Scientist: The site on this STAS domain-containing protein from Sorangium is mostly helical, with small and greasy side chains lying among acids and bases. How does a nanobody cover the nonpolar patches while accommodating the charges?

The target sequence is MYSVDNRAGRLIEVRLASPLPTGEVDACIARIQGVVTQNRHGAVVCIELLQVDVLAPESAEKFLEMMRIQNATVHRTAYLLPVSNAILGLQVERLIRDAHNSSRKAFRDTTSLEAWLVPVMTMVEAQQLRKFLSQLG

The starting nanobody is QVQLQESGGGLVQAGGSLRLSCAVSGITSSPGSAYWYRQAPGKQRELVAIIFSDGNIYYADSAKGRFTISRDNTKNTVYLQMDNLKPEDTAVYYCNAPHGGEPYWGQGTQVTVSS

This is the structural model for those sequences.
């Protein structure tokens, strides 16, 4: 299951939840790429992964390719990880490392995530980010 | 060194067909995914279709059932076959293909569908 929304300015709000069959991964990538293309002057992306169990290897490779494509257009991307899923944590950290872009960071709490994203956002975008993060569930 | 060249656009009557090509030159590794986008006058660019590196295909709702994306790896060329064209399909069509971890874009090819 996935959702991708662009409700305020350059902020892109992504939620993923297991199960993530291949068809949903493909559709998710298509949706993200479509929205990022409309924000090519510096999209700010927040990806919430709290309900993801594990990424299939082939899905991880597709996400990595997408991340590499986005390096030219995305200003910052934050990943919100569950505190108790070490396997997913290792997968996401490897994807960030292999994407070769220091503007991608993972977090296990919303306070640290906001502190990193908000400085590059407008007030309206930051308010929408806080709304998005308050609806975790 | 890596170049994308789009071709196959033009003027066509509604109900007609066009085949767009995106030829990629200067590559030394296996191709990744390839994307077709379009942008109509006064509108934002939109995704039309993807062919992923594993061969899986995605179509936007506006393209399903009418457009077919395909790839010929021996020619390093990605195609978009567009059938049953409508005036709403009038746009500049852009090819995007990553290579070596970097995205490359073509200049676009104009498609004009008259009613």
């Amino acid at each position: 299951m996935y959702s991708v929304d662009n409700r305020a300015g350059r902020l892109i709000e992504v939620r993923l939840a297991s199960p993530l069959p291949t068809g949903e991964v493909d559709a998710c990538i298509a949706r993200i790429q479509g929205v990022v293309t409309q924000n090519r002057h510096g999209a700010v992306v927040c990806i919430e992964l709290l309900q993801v169990d594990v990424l299939a290897p082939e899905s991880a490779e597709k996400f990595l390719e997408m991340m590499r494509i986005q390096n030219a257009t995305v200003h910052r991307t934050a990943y919100l990880l569950p505190v108790s899923n070490a396997i997913l944590g290792l997968q996401v950290e490897r994807l960030i490392r292999d994407a070769h872009n220091s503007s991608r960071k993972a977090f296990r709490d919303t306070t640290s995530l906001e502190a990193w994203l908000v400085p590059v956002m407008t007030m309206v975008e930051a308010q929408q980010l806080r709304k998005f993060l308050s609806q975790l569930g | 060194q890596v170049q994308l060249q789009e071709s196959g656009g033009g003027l066509v009557q509604a109900g007609g067909s066009l085949r767009l090509s995106c030829a990629v030159s200067g590559i030394t590794s296996s191709p990744g995914s390839a994307y077709w986008y379009r942008q109509a006058p006064g509108k934002q660019r939109e995704l039309v279709a993807i062919i992923f590196s594993d061969g899986n295909i995605y179509y936007a709702d506006s393209a399903k059932g009418r457009f077919t994306i395909s790839r010929d790896n021996t020619k390093n060329t990605v195609y978009l076959q567009m059938d049953n064209l409508k005036p709403e399909d009038t746009a500049v069509y852009y090819c995007n293909a990553p290579h070596g971890g970097e995205p490359y874009w073509g200049q676009g090819t104009q498609v004009t569908v008259s009613s």

Colleague: Its CDR loops and framework share the job. I number each chain sequentially, without an antibody scheme. Every structure and binding outcome here is computed rather than measured. Each mutant is compared with the parent, meaning the best design so far.

Scientist: True or false: S33Y+G101E binds less tightly than the parent.

Colleague: True, it is predicted to bind far less tightly. The binder's Ser33, in CDR1, hydrogen-bonds to target Glu65, including through its backbone, while Gly101 in CDR3 grazes target Arg68. The mutant has no reliable pose. Tyrosine may be too bulky for serine's place, but either edit could be responsible.

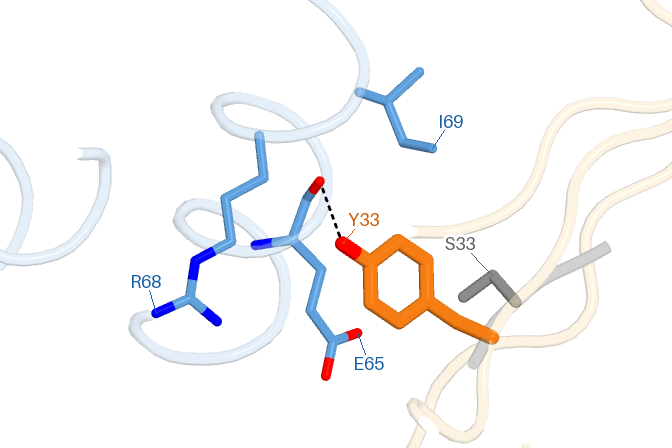
S33Y near target Glu65, Arg68 and Ile69, with the old side chain gray, the new one orange and target residues blue. Here and below, any dashes link polar atoms that lie close in one sampled model; the description keeps to bonds found in a majority of the models.

Scientist: Should N56P+Y58F bind worse than the parent?

Colleague: Yes, far worse in the prediction. In CDR2, Asn56 hydrogen-bonds to target Asp26, and Tyr58 rests on target Ala27 and Ala30. Proline cannot donate a hydrogen bond and constrains the backbone, while phenylalanine drops a hydroxyl. No dependable complex emerges to show which matters.

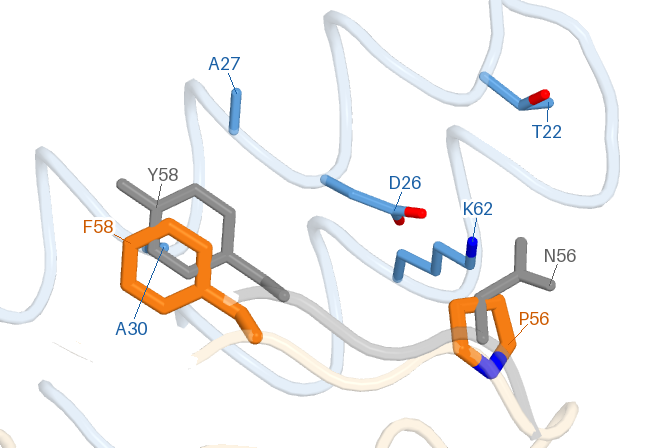
N56P+Y58F beside target Asp26, Ala27 and Ala30.

Scientist: Does S33T+P98D lose affinity?

Colleague: Yes, a great deal of predicted affinity is lost. Pro98 in the parent's CDR3 lies against target Glu65 and Ile69, an unpromising neighborhood for an acid. Threonine keeps a hydroxyl at binder position 33 but adds a branch. With the mutant's placement uncertain, charge repulsion is only an inference.

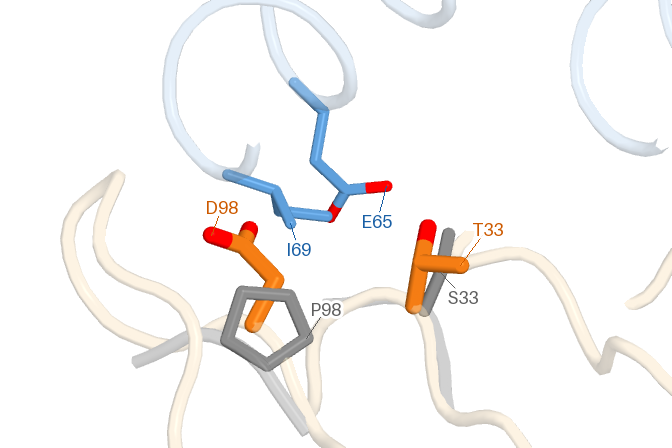
S33T+P98D laid onto the parent's pose near target Glu65 and Ile69.

Scientist: Tell me whether P98E+P103F affects binding.

Colleague: It seems to: modelled binding weakens sharply. Both CDR3 prolines touch target Ile69 in the parent, and the mutant finds no convincing fit. Glutamate again brings negative charge toward target Glu65, and replacing both prolines could also loosen the loop.

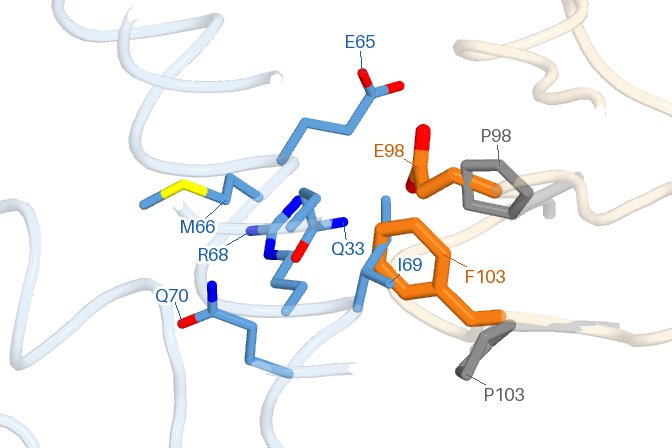
P98E+P103F overlaid on the parent's pose near target Glu65, Arg68 and Ile69.

Scientist: How does F52Y+G101W fare against the parent?

Colleague: It is predicted to fare far worse. Phe52 in CDR2 covers target Asp26, Ile29 and Lys62. Tyrosine adds just a hydroxyl there, whereas tryptophan puts a large ring where Gly101 only brushed target Arg68. The loop may need glycine's flexibility, though no trustworthy pose confirms that.

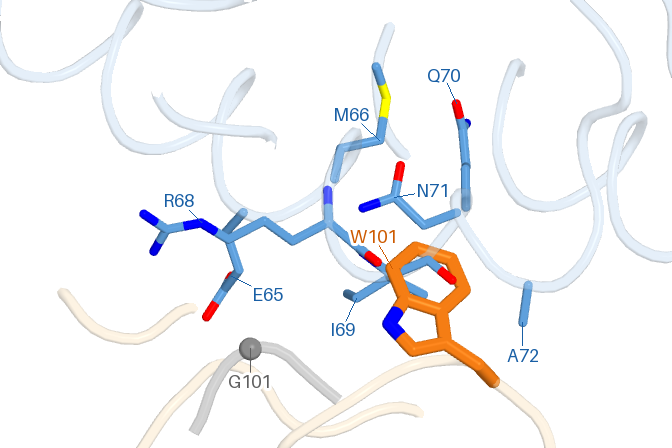
G101W superimposed on the parent's pose near target Arg68, Ile69 and Asn71.

Scientist: Classify F52K+Y58F: enhancing, neutral or detrimental?

Colleague: Strongly detrimental to predicted affinity. Lysine might pair with target Asp26, but it gives up Phe52's flat surface against target Ile29 and brings like charge toward target Lys62. The binding geometry is unresolved, and Y58F, over the target's alanines, again has no separate test.

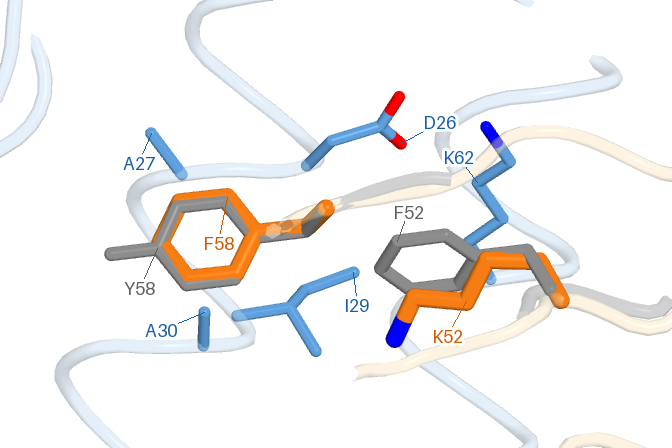
F52K+Y58F on the parent's pose, with target Asp26, Ile29, Ala30 and Lys62.

Scientist: True or false: S33D+I50V binds less tightly than the parent.

Colleague: True, far less tightly by prediction, and without a credible pose. Aspartate would face target Glu65 with a like charge where serine offered a hydrogen bond. Valine shortens Ile50, the CDR2 residue resting on target Ala30, and may leave a gap.

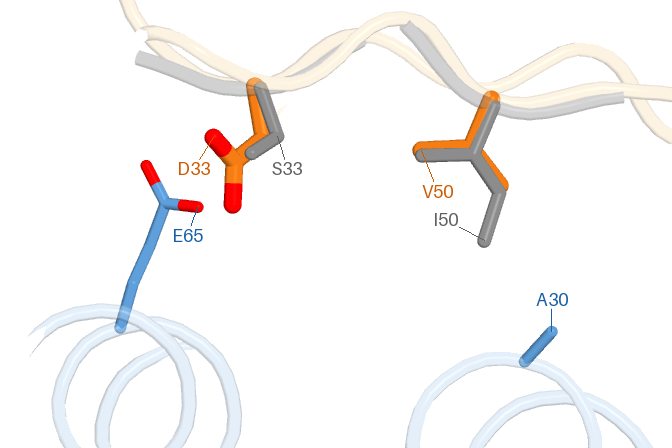
S33D+I50V placed on the parent's pose beside target Glu65 and Ala30.

Scientist: For deciding what to keep, should Y35T+F52H bind worse?

Colleague: Yes, it is expected to bind much worse. Tyr35 in CDR1 lies across target Gln33 and Ile69, a span threonine probably cannot cover. Histidine offers target Ile29 a smaller, more polar ring than Phe52 does. Lost nonpolar packing is plausible, but the mutant's own contacts are uncertain.

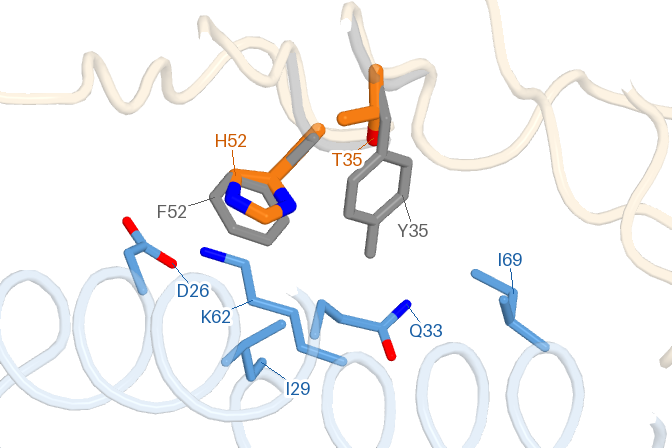
Y35T+F52H overlaid on the parent's pose near target Ile29, Gln33 and Ile69.

Scientist: Does Y35E+G101D lose affinity?

Colleague: Yes, predicted affinity falls steeply, and no stable placement appears. Glutamate replaces Tyr35's ring with a charge beside greasy target Ile69. Aspartate at binder position 101 could in principle pair with target Arg68, but any such benefit fails to rescue the pair of edits.

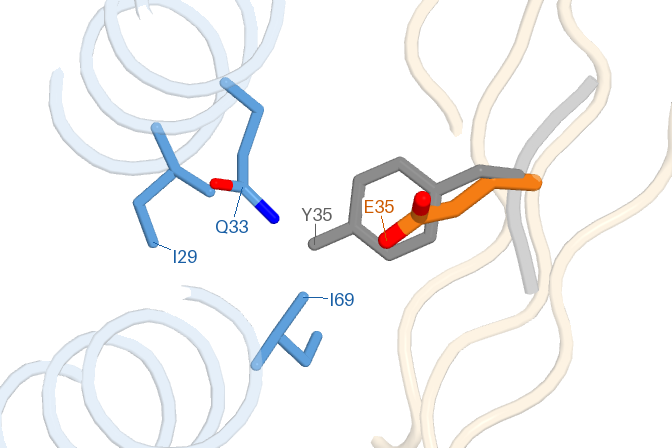
Y35E laid onto the parent's pose near target Ile29, Gln33 and Ile69.

Scientist: Tell me whether N56V+Y58I affects binding.

Colleague: It seems to: computed binding weakens greatly. Valine cannot reproduce Asn56's side-chain hydrogen bond to target Asp26, and isoleucine lacks the broad face Tyr58 lays over target Ala27 and Ala30. The pose is unreliable, so these are inferences. The starting design is still the parent.

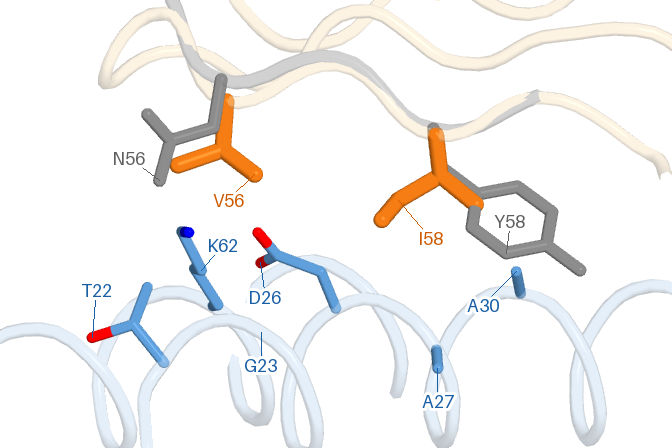
N56V+Y58I on the parent's pose beside target Asp26, Ala27 and Ala30.

Scientist: How does P98V+E102W fare?

Colleague: Better, the prediction says, so it becomes the parent. Val98 keeps proline's contacts with target Glu65 and Ile69 and, unlike the acids tried there, is uncharged. Glu102 in CDR3 had no lasting contact, whereas Trp102 lies against target Arg68 and His100. An indole suits those flat side chains, so the added packing may explain the gain, though the edits come together.

Elsewhere, the framework's Tyr37 gains a hydrogen bond to target Gln33, and its Leu47 reaches target Gly34. The binder's Ser33 loses its backbone bond to target Glu65, and its Asp54 comes close to the like-charged target Asp26.

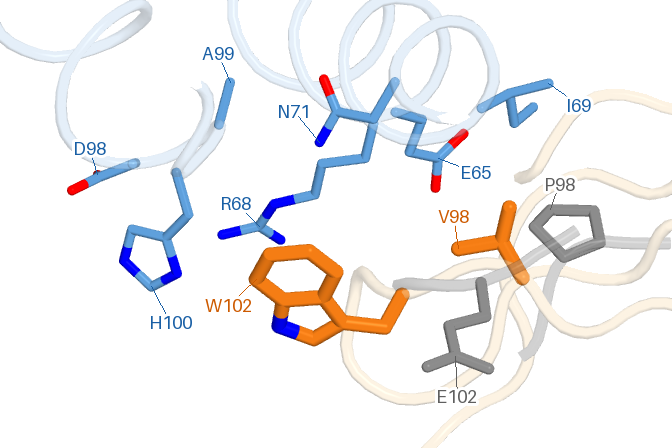
P98V+E102W near target Glu65, Arg68, Ile69 and His100.

Scientist: Is S33N+S53L enhancing, neutral or detrimental?

Colleague: Heavily detrimental to modelled binding, with no clear pose. The parent's Ser33 still hydrogen-bonds to target Glu65, which Ser53 in CDR2 only skims. Asparagine can donate a bond but is larger, and leucine brings grease beside an acid. Every Ser33 replacement has fared badly, though always alongside another edit.

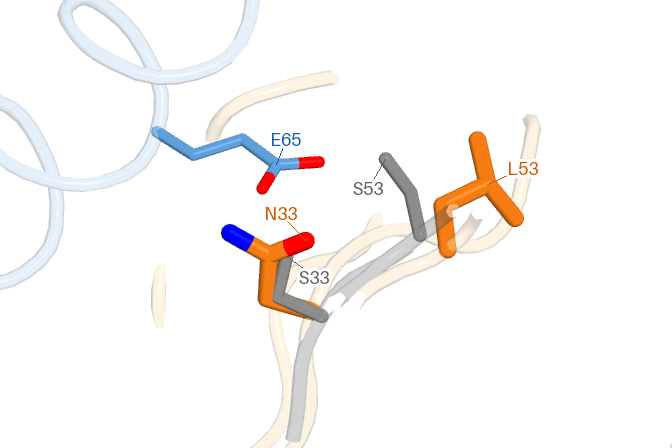
S33N+S53L superimposed on the parent's pose beside target Glu65.

Scientist: True or false: P31I+W102E binds less tightly than the parent.

Colleague: True, predicted binding is weaker. Position 31 in CDR1 makes no steady contact as proline or isoleucine. The restored Glu102 forms a salt bridge with target Arg68, but Trp102's packing on that arginine and target His100 is gone. I infer that the ring is worth more than a probably exposed charge pair, although Ile31 could affect its own loop.

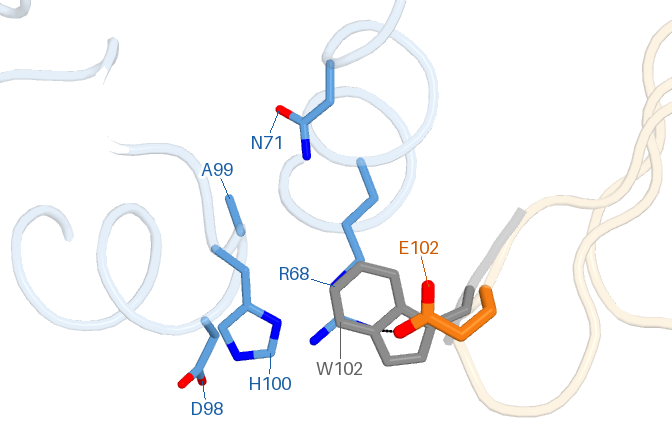
W102E beside target Arg68 and His100.

Scientist: Should D54G+G100S bind worse than the parent?

Colleague: No, it is predicted to bind better, and it becomes the parent. Asp54 in CDR2 had a salt bridge with target Lys62 but also sat near target Asp26. Glycine gives up both, so relief from repulsion may outweigh the lost bridge. Position 100 in CDR3 has no steady contact before or after, so the contacts cannot explain any contribution from serine.

The binder's Ser33 also regains its backbone bond to target Glu65, its Arg45 packs on target Thr37, and its Leu47 shifts from target Ala30 to Gln33. Tyr37 loses its bond to that glutamine, and Phe52 leaves target Lys62.

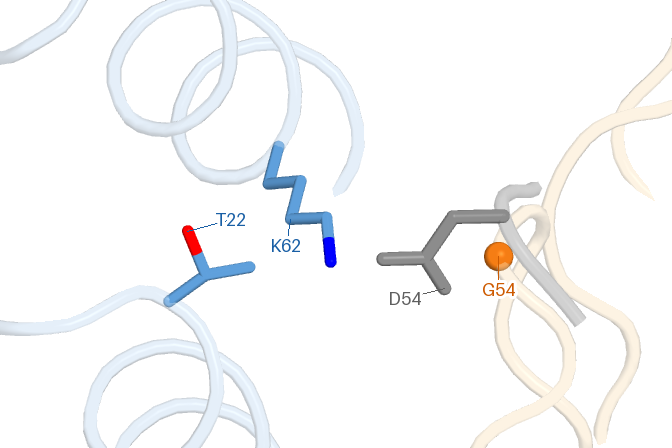
D54G near target Thr22 and Lys62.

Scientist: Does Y35W+F52W lose affinity?

Colleague: Yes, predicted affinity is lost. Trp35 keeps tyrosine's contacts with target Gln33 and Ile69 and adds Ile29. Trp52 keeps target Asp26 and Ile29 and reaches Lys62. The binder's Tyr37 bonds to target Gln33 again, its Asn96 touches target Ile69, and its Leu47 returns from target Gln33 to Ala30. These added contacts do not explain the loss; perhaps the larger rings strain the fit.

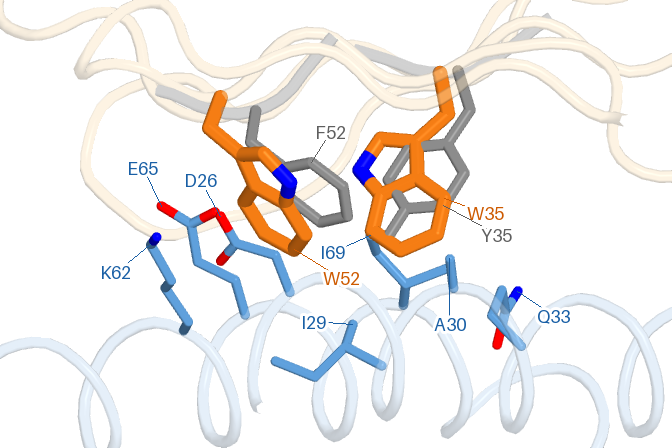
Y35W+F52W among target Asp26, Ile29, Gln33, Lys62 and Ile69.

Scientist: Which design comes out best overall?

Colleague: The one carrying D54G+P98V+G100S+E102W. It is predicted to bind far better than the start, with a confidently modelled interface.

Its sequence is QVQLQESGGGLVQAGGSLRLSCAVSGITSSPGSAYWYRQAPGKQRELVAIIFSGGNIYYADSAKGRFTISRDNTKNTVYLQMDNLKPEDTAVYYCNAVHSGWPYWGQGTQVTVSS

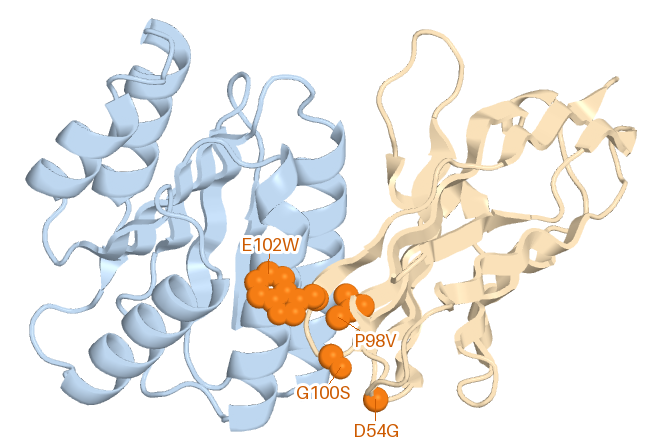
The final complex, with the target pale blue, the binder pale orange and side chains that differ from the start as orange spheres.

Scientist: So what does this target want from a binder?

Colleague: The predictions favor nonpolar packing edged with neutral hydrogen-bond donors. The binder's Tyr35, Val98 and Pro103 cover target Ile69, its Phe52 covers target Ile29, and its Ile50 and Tyr58 cover target Ala30. A broad aromatic at binder position 102 suits target Arg68 and His100, with Gly101 bonding to that arginine through its backbone. Small polar Ser33 and Asn56 answer target Glu65 and Asp26, while framework Tyr37, Gln44, Arg45 and Leu47 line the target from Gln33 to Arg40.

They disfavor acids near target Glu65 or Asp26, trading ring packing for a salt bridge, and shrinking or enlarging the rings at binder positions 35 and 52 together. Because the edits come in pairs, each single-position preference remains an inference.